The binder covers a surface made mostly of beta strands, with a patch of helix alongside, on an acylphosphatase from the PVC group of bacteria (the sequence may be a single domain of the protein). The binder is a nanobody, and both chains are numbered sequentially, without an antibody numbering scheme. Every structure and binding outcome here is computed rather than measured.

Target: MDLRRMTVFFSGRVQGVGFRYTAEALAERFRVTGFVRNLPDGRVELVAEGPEPELLSFLRAIESSRLGRYIQGKEVIWGPSTGEFSHFTIRYDTG

Starting nanobody: QVQLQESGGGLVQAGGSLRLSCTVSGRTDDTILMGWFRQAAGKGREFVAAMFASNGRTYHTDSVKGRFTISKDSAKNTMYLQMNSLKPEDTAVYYCAHQIPDVSSSYYGYKINWGQGTQVTVSS

Here is the predicted structure of the unmutated complex.
Amino acid sequence: MDLRRMTVFFSGRVQGVGFRYTAEALAERFRVTGFVRNLPDGRVELVAEGPEPELLSFLRAIESSRLGRYIQGKEVIWGPSTGEFSHFTIRYDTG
Amino acid sequence: QVQLQESGGGLVQAGGSLRLSCTVSGRTDDTILMGWFRQAAGKGREFVAAMFASNGRTYHTDSVKGRFTISKDSAKNTMYLQMNSLKPEDTAVYYCAHQIPDVSSSYYGYKINWGQGTQVTVSS
């Protein structure tokens, strides 16, 4: 089973709605590491590493949560895992 | 089956420019995105830039923003990476990547097709 990395950009009314805190809480249910942060352009960036089925389940959980009503679109970039994260955390701003 | 062939790598002095090309042959109508990854010696393959097929939106990793630009020429089935203001830390093998749905996967995953890579070496 290959470890993967997804970089997800969420668009919509996704800032100021508890997105990052909800995503961090949901991440605890899955074998994922990484981070979530707000972007200056109003989007939310989520970077996660783990087994691909876990990553997809995590993404579905976010979209099925109370956050789903605020998400108008998402774009996902897949790549190999780098192994750089030990936990899933919130990062603040500009990154 | 899709095949990807990179070209345009080489040796360049710091501050210089290169343009990488990725020519795509085969079926491409299920493409989610095309992009570039790079692998420095002794390191993992990391994301550089991507362009989504559905809307043409581009993404660049933070370390290359403002210096690298991804673009495409649909008539030639060719994607480009214009690399300006090159730094020694940009030295790597650059891989073209093609991402499609994995229709054989029960969890609706993704497949990544890779080119063979082109070496970029930036001397100080």
């Amino acid at each position: 089973m290959d470890l993967r990395r997804m970089t997800v950009f969420f668009s919509g009314r996704v800032q100021g709605v508890g997105f990052r805190y909800t995503a961090e809480a949901l991440a605890e249910r899955f074998r994922v590491t990484g981070f979530v942060r707000n972007l200056p352009d109003g989007r939310v960036e989520l970077v996660a590493e783990g087994p691909e089925p876990e990553l997809l389940s995590f993404l579905r959980a976010i979209e099925s949560s109370r956050l789903g009503r605020y998400i108008q679109g998402k774009e996902v970039i897949w790549g190999p895992s780098t192994g750089e994260f030990s936990h899933f955390t919130i990062r603040y701003d500009t990154g | 089956q899709v095949q990807l062939q990179e070209s345009g790598g080489g040796l360049v002095q710091a501050g210089g420019s290169l343009r990488l090309s990725c020519t795509v042959s085969g079926r491409t109508d299920d493409t989610i995105l095309m992009g570039w990854f790079r692998q420095a010696a002794g390191k993992g393959r990391e994301f550089v830039a991507a362009m989504f097929a559905s809307n043409g939106r581009t993404y660049h990793t933070d370390s290359v923003k403002g210096r690298f630009t991804i673009s495409k020429d649909s008539a030639k089935n060719t994607m480009y990476l214009q690399m300006n203001s090159l730094k020694p830390e940009d030295t790597a093998v650059y891989y073209c990547a093609h991402q499609i749905p994995d229709v054989s996967s029960s969890y609706y995953g993704y497949k990544i097709n890779w080119g063979q890579g082109t070496q970029v070496t930036v001397s100080s």

In the starting model, the nanobody lies along the target strand from Glu75 to Pro80. Binder Leu33, Phe47, Phe52 and Tyr59 surround target Ile77, while CDR3 covers target Trp78 and reaches the helix at Glu52, Pro53 and Leu56. All substitutions are in the nanobody, and each design is built on, and compared with, the best design so far.

Design 1, p.Ala50Val + p.Tyr108Met, is strongly favored by the calculation. In CDR2, Ala50 only grazes target Ile77, whereas valine packs against it, plausibly filling a hydrophobic gap. In CDR3, position 108 just brushes target Leu56 with either side chain. Binder Phe37 also trades target Pro80 for Trp78, and binder Arg45 picks up Pro80. Both substitutions are carried forward, with their separate contributions unknown.

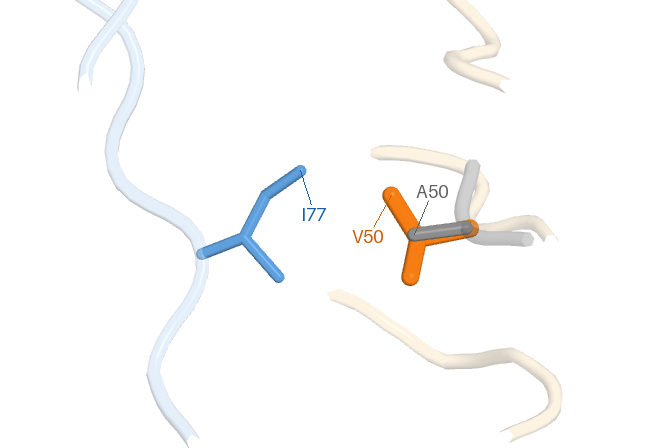
Close-up of p.Ala50Val beside target Ile77, with the old side chain gray, the new one orange and target residues blue. In every panel, a dashed line is a polar contact in that particular model; the text counts only contacts that most of the models share.

Design 2, p.Arg57Asn + p.Tyr110Val, is predicted to strengthen binding. In CDR2, Arg57's salt bridge to target Glu75 gives way to a hydrogen bond from asparagine. Removing the charge may help, since Arg57 sits near target Arg43 in the starting model. In CDR3, Val110 keeps tyrosine's backbone hydrogen bonds to target Arg4 and Glu52 and still packs on Trp78. This becomes the best design so far.

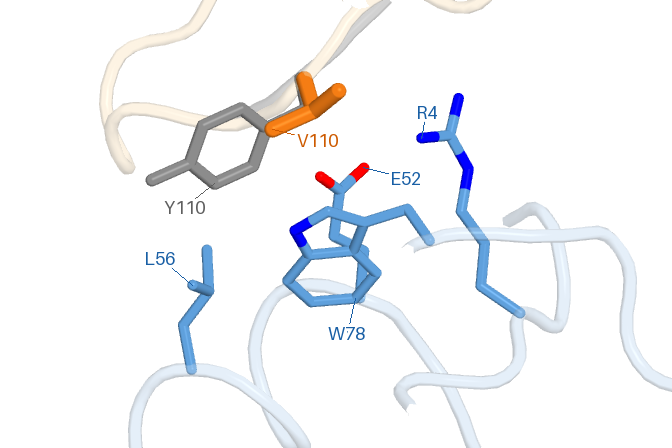
Position 110 in p.Tyr110Val, with target Arg4, Glu52, Leu56 and Trp78.

With design 3, p.Asn57Arg + p.Val110Trp, computed binding goes down sharply. Arginine restores the salt bridge to target Glu75, and Trp110 contacts the same target residues as valine. The contacts do not explain the drop, but regaining a salt bridge evidently guarantees nothing. Asn57 and Val110 stay.

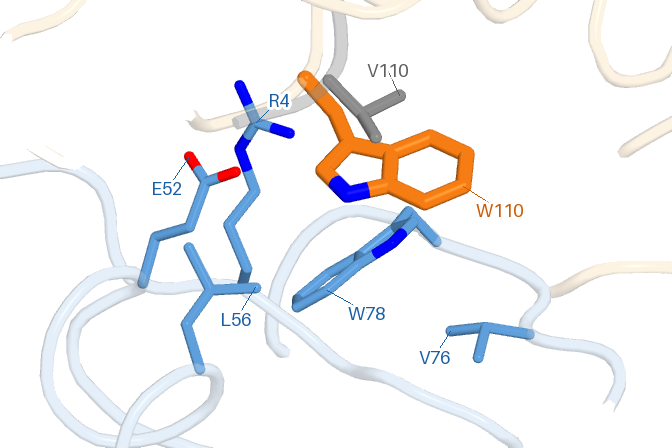
The p.Val110Trp substitution among target Arg4, Glu52, Leu56, Val76 and Trp78.

Design 4, p.Asn55Thr + p.Tyr107Ala, scores about level with the best design so far. Threonine preserves the CDR2 hydrogen bond to target Glu75. Alanine gives up Tyr107's packing on target Glu52, Pro53 and Leu56, and binder Val110 loses its backbone bond to Glu52. Either this helix contact matters less than its extent suggests or threonine compensates. Neither substitution is kept.

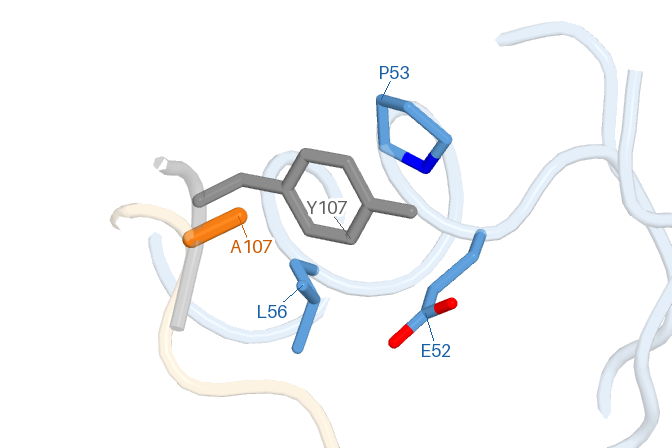
The p.Tyr107Ala substitution facing target Glu52, Pro53 and Leu56.

Design 5, p.Phe52Tyr + p.Tyr59Arg, is heavily disfavored, and the calculation cannot place it reliably on the target. Phe52 normally lies against target Glu75, Val76 and Ile77. Tyr59 packs on target Phe9, Glu75 and Ile77 and hydrogen-bonds to Arg43 and Glu75. A hydroxyl added at 52 may not fit, or arginine at 59 may be repelled by target Arg43.

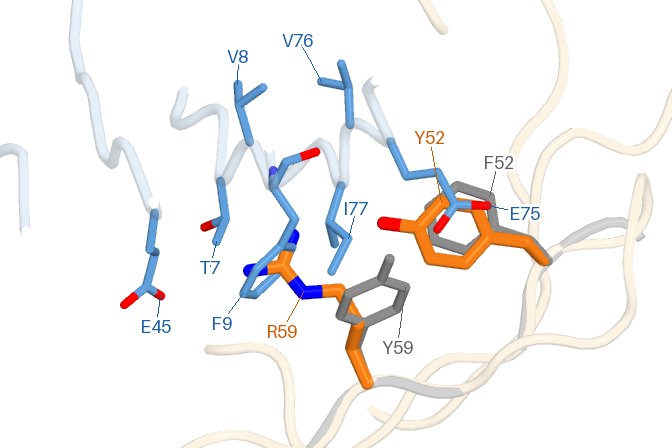
The p.Phe52Tyr + p.Tyr59Arg variant laid onto the earlier pose, near target Phe9, Glu45, Glu75, Val76 and Ile77.

For design 6, p.Met108Phe + p.Gly109Asn, the prediction is much weaker binding. Phe108 loses methionine's light touch on target Leu56, while Asn109, like glycine, only skims target Glu52 and Leu56. The pose shifts, separating binder Tyr107 from target Glu52 and Pro53 and breaking binder Val110's bond to Glu52. These residues may shape CDR3, perhaps through a backbone conformation that glycine adopts easily.

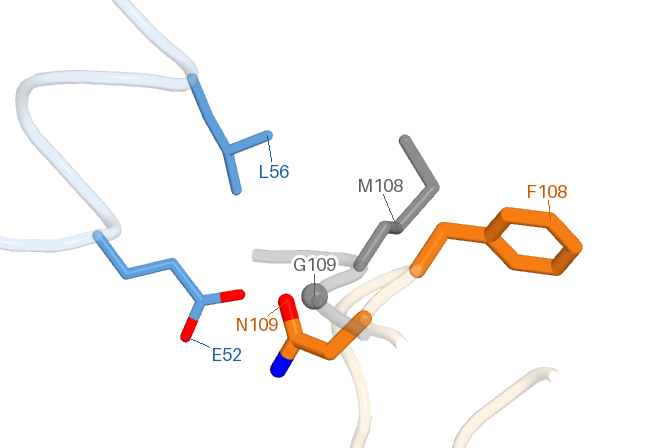
The p.Met108Phe + p.Gly109Asn pair beside target Glu52 and Leu56.

Design 7, p.Tyr59Phe + p.Tyr107Phe, scores far below the best design so far and has no dependable binding pose. Each substitution removes only a hydroxyl. At 59, that group can no longer bond to target Arg43 and Glu75, so a bare ring beside those charges may be unfavorable. Position 107 faces the target helix and could also contribute, although design 4 tolerates alanine there.

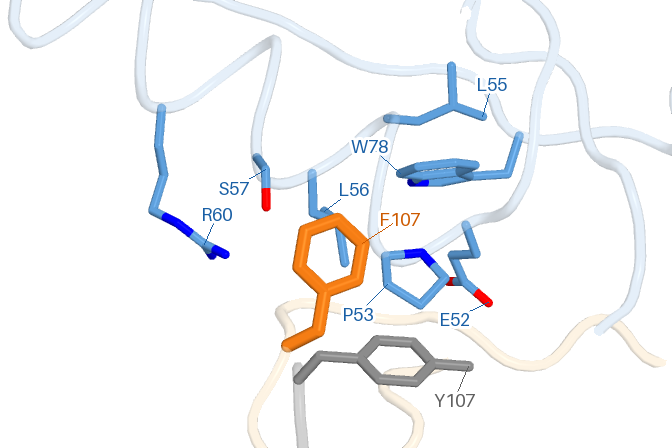
The p.Tyr107Phe substitution overlaid on the earlier pose, with target residues including Glu52, Pro53, Leu56 and Trp78.

Design 8, p.Leu33Val + p.Asn55Arg, is predicted to weaken binding greatly. In CDR1, the shorter valine loses Leu33's packing on target Ile77 and merely grazes Val76. Arg55 turns a hydrogen bond with target Glu75 into a salt bridge. The lost hydrophobic contact is a plausible cause, though arginine may carry a cost of its own.

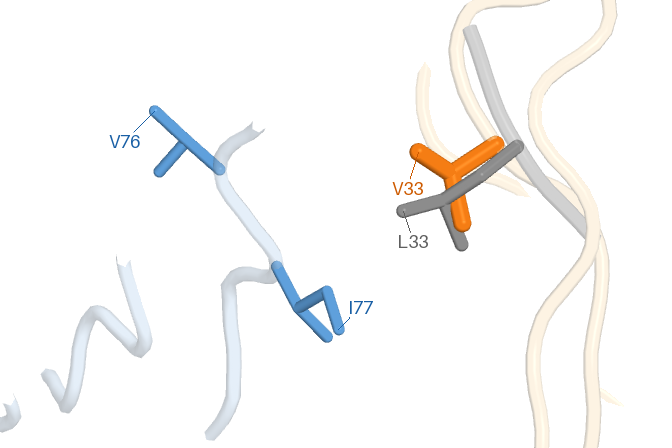
Position 33 in p.Leu33Val, next to target Val76 and Ile77.

The calculation strongly disfavors design 9, p.Phe52Trp + p.Val110Ile, and leaves its pose uncertain. Both substitutions enlarge side chains that already touch the target, Phe52 along Glu75 to Ile77 and Val110 on Trp78. Since 110 holds much larger residues in other designs without losing the pose, tryptophan at 52 is the likelier problem.

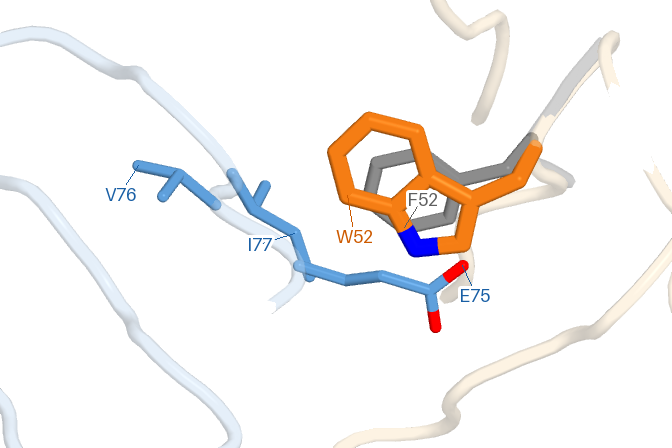
The p.Phe52Trp substitution placed on the earlier pose, against target Glu75, Val76 and Ile77.

Computed binding falls steeply for design 10, p.Leu33Ile + p.Val50Ile, which yields no trustworthy complex. Leu33 and Val50 both pack on target Ile77. The replacements remain hydrophobic, but one moves a branch point and the other adds a carbon, suggesting that shape matters closely here.

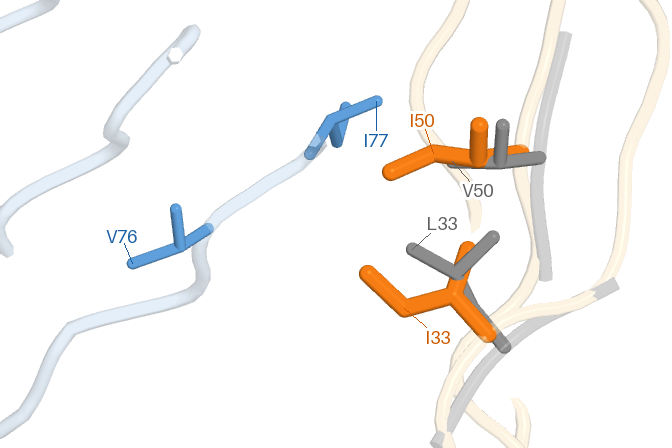
The p.Leu33Ile + p.Val50Ile variant superimposed on the earlier pose, with target Val76 and Ile77.

Design 11, p.Val50Phe + p.Asn55Lys, also scores well below the best design so far. Phe50 still packs on target Ile77, though a ring may crowd a space that suits valine. Lys55 loses asparagine's hydrogen bond to target Glu75 and finds no steady partner, despite having the complementary charge.

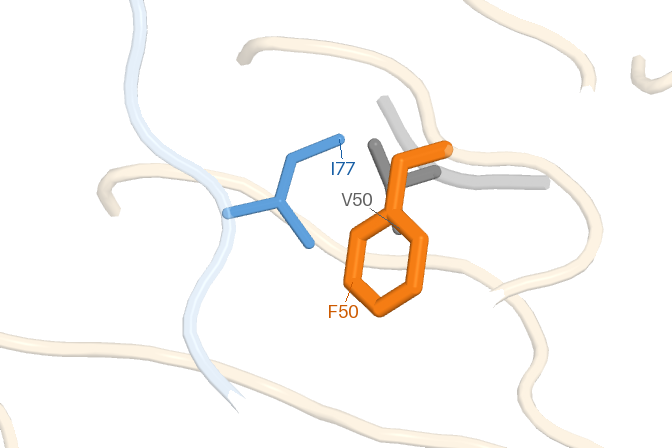
The p.Val50Phe substitution against target Ile77.

Design 12, p.Phe52Lys + p.Tyr59Asp, is predicted to bind much more weakly, and its placement is unresolved. Charges replace the rings that cover target Ile77 and its neighbors. Lysine might seem suited to target Glu75, and aspartate to Arg43, but charged groups are costly to bury against hydrophobic residues, and Asp59 would also lie near Glu75.

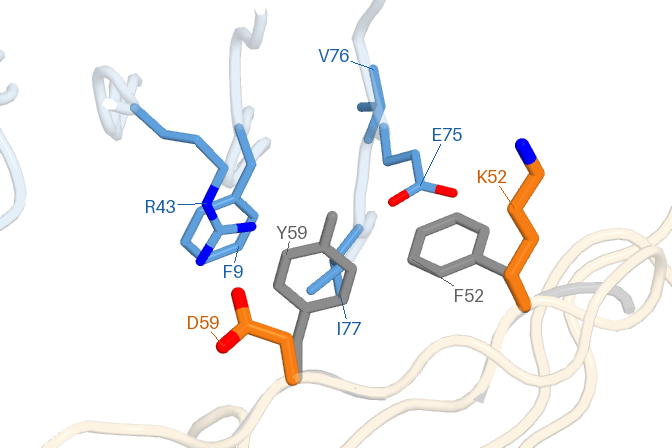
The p.Phe52Lys + p.Tyr59Asp variant on the earlier pose, with target Phe9, Arg43, Glu75, Val76 and Ile77.

In design 13, p.Tyr107Trp + p.Val110Glu, computed binding drops a long way. Trp107 keeps target Pro53 and Leu56 but loses Glu52. Glu110 still packs on target Trp78, yet its backbone bonds to Arg4 and Glu52 disappear, possibly because Glu52 repels it. Binder Tyr59 also leaves target Ile77, and a new bond from binder Gln99 to the backbone of target Val76 does not make up for the losses.

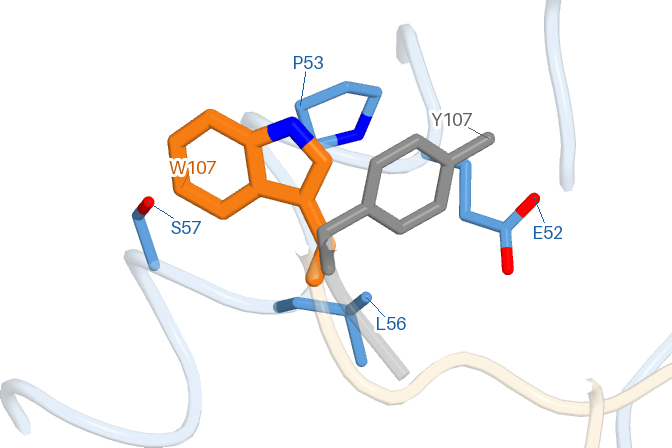
The p.Tyr107Trp substitution beside target Glu52, Pro53, Leu56 and Ser57.

Design 14, p.Met108Tyr + p.Val110Trp, is disfavored by the calculation. Tyr108 brushes target Leu56 as methionine does. Trp110 retains target Trp78 and the backbone bond to Arg4 but loses the one to Glu52, and binder Tyr107 slips off target Pro53. Together with design 3, this suggests that a bulky residue at 110 seats the loop less well.

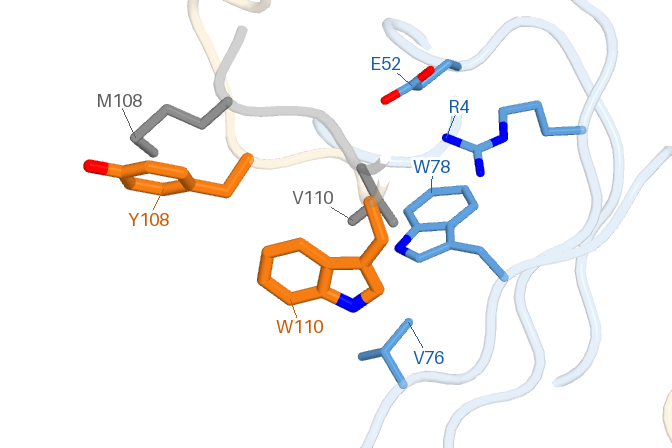
The p.Met108Tyr + p.Val110Trp pair with target Arg4, Glu52, Val76 and Trp78.

Design 15, p.Leu33Ala + p.Val110Tyr, is predicted to weaken binding substantially. Alanine no longer reaches target Ile77. Tyr110 packs on target Trp78 and keeps the backbone bond to Glu52 but not to Arg4, while binder Phe37 regains target Pro80. As in design 8, shortening residue 33 accompanies a large loss, though the return to tyrosine may share the blame.

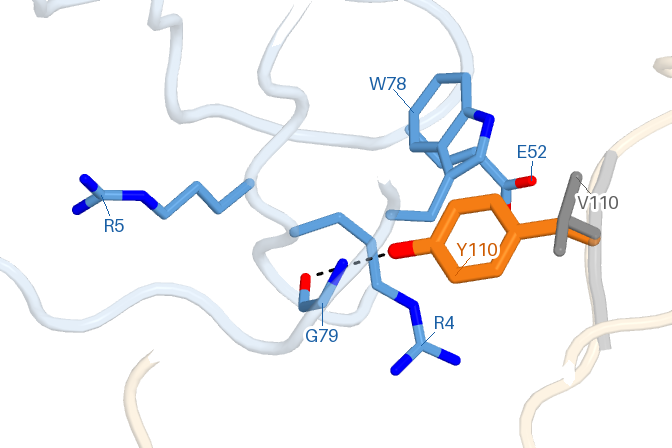
Position 110 in p.Val110Tyr, with target Arg4, Arg5, Glu52, Trp78 and Gly79.

Design 16, p.Leu33Phe + p.Tyr59Ala, scores far below the best design so far. Phe33 packs on target Ile77, and Ala59 retains only target Phe9. Binder Met108 gains contacts with target Glu52 and Trp78, but binder Phe37 loses target Gly79, Phe52 loses target Val76, and Gln99 loses its bond to the backbone of target Trp78. The larger residue at 33 may be pushing the nanobody off the strand.

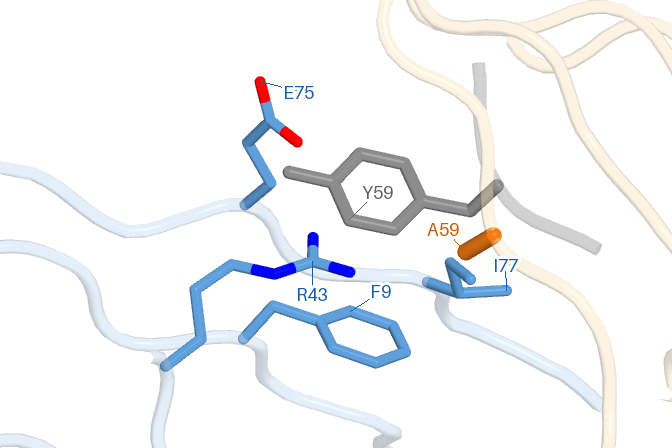
The p.Tyr59Ala substitution near target Phe9, Arg43, Glu75 and Ile77.

With design 17, p.Leu33Phe + p.Tyr59Pro, computed binding again goes far down, and no convincing pose emerges. Besides putting the same ring beside target Ile77, this removes Tyr59's bonds to target Arg43 and Glu75. Proline also lacks a backbone NH and could distort the binder's own strand.

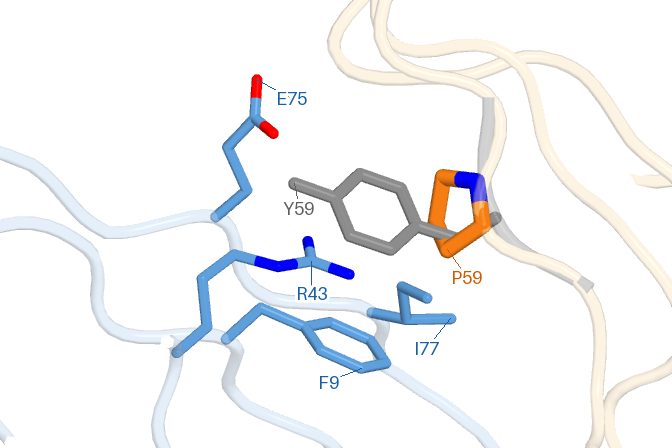
The p.Tyr59Pro substitution laid over the earlier pose, with target Phe9, Arg43, Glu75 and Ile77.

Design 18, p.Tyr59Ala + p.Ile100Ala, scores above the best design so far and replaces it. Ala59 gives up tyrosine's hydrogen bonds and only lightly touches target Phe9 and Ile77. Position 100 in CDR3 has no steady target contact before or after. Binder Ile112 gains packing on target Arg4, while binder Phe52 loses target Val76 and Asn55 loses target Glu75. These contacts do not explain the gain, which might involve loop shape. Tyr59 is dispensable in this combination, which points toward Phe33 as the trouble in design 16.

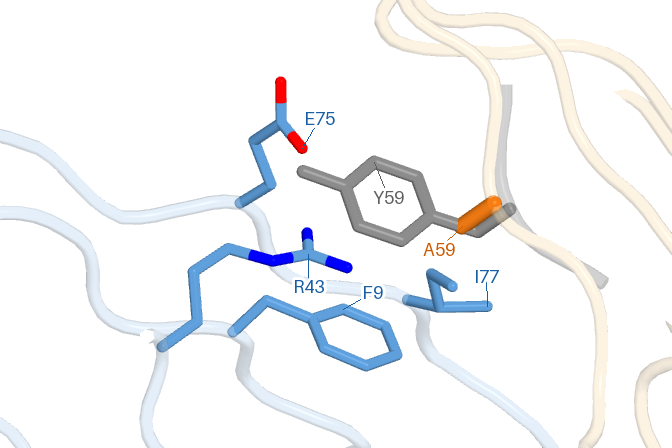
Position 59 in p.Tyr59Ala, shown with target Phe9, Arg43, Glu75 and Ile77.

Design 19, p.Phe52Asn + p.Ile112Gln, is strongly disfavored, with no reliable pose. Phe52 packs on target Glu75 and Ile77, and Ile112 in CDR3 on target Arg4, Trp78 and Gly79. Polar amides probably replace this hydrophobic packing poorly, at one site or both, and neither is kept.

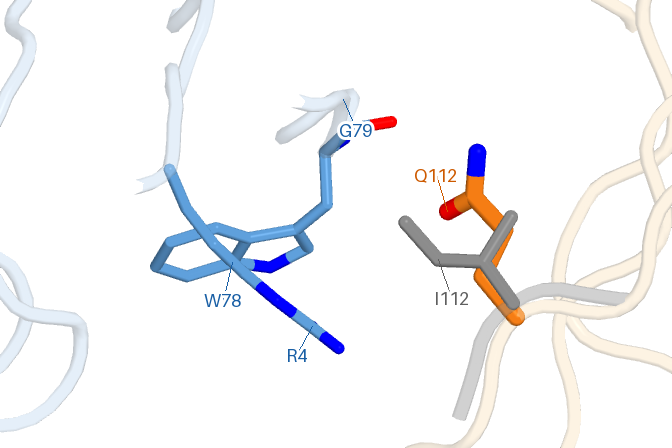
The p.Ile112Gln substitution overlaid on the earlier pose, beside target Arg4, Trp78 and Gly79.

The best overall is design 18, carrying p.Ala50Val + p.Arg57Asn + p.Tyr59Ala + p.Ile100Ala + p.Tyr108Met + p.Tyr110Val. It scores far above the starting nanobody, and its interface is predicted with confidence.

Final nanobody: QVQLQESGGGLVQAGGSLRLSCTVSGRTDDTILMGWFRQAAGKGREFVAVMFASNGNTAHTDSVKGRFTISKDSAKNTMYLQMNSLKPEDTAVYYCAHQAPDVSSSYMGVKINWGQGTQVTVSS

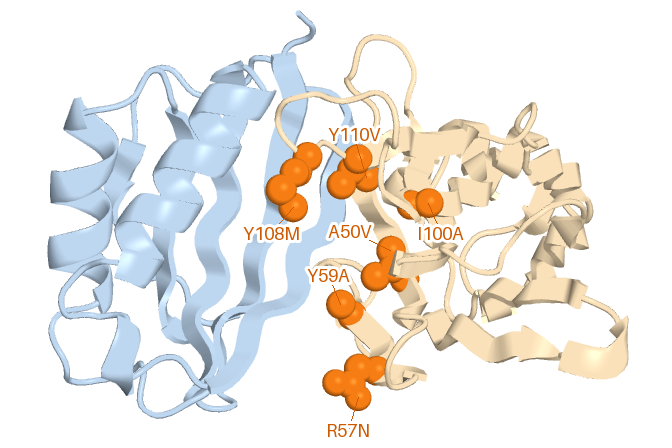
The whole final complex, with the target pale blue, the binder pale orange and side chains that differ from the start as orange spheres.

The predictions favor a closely fitted hydrophobic cover over target Ile77 and Trp78, although paired substitutions make each position's preference an inference. Binder Leu33, Phe37, Phe47, Val50 and Phe52 enclose Ile77, and every design that replaces Leu33, Val50 or Phe52 scores much lower. Target Trp78 is held by binder Phe37, Gln99, Val110 and Ile112, with binder Arg45 and Trp114 covering target Pro80. Compact valine is favored at 110, where the backbone bonds to target Arg4 and Glu52.

Around this core, the calculation favors neutral asparagine at binder 57 facing target Glu75, and the salt bridge from binder Asp62 to target Arg37 remains. Alanine suits binder 59, at least alongside Ala100. Met108 and Gly109 are worth retaining in the loop, while Tyr107 covers the target helix but may be dispensable. The changes to avoid, on these predictions, are resizing the side chains fitted around target Ile77, putting polar or charged groups into that core, placing bulk or negative charge at binder 110, and adding positive charges simply to pair with target Glu75.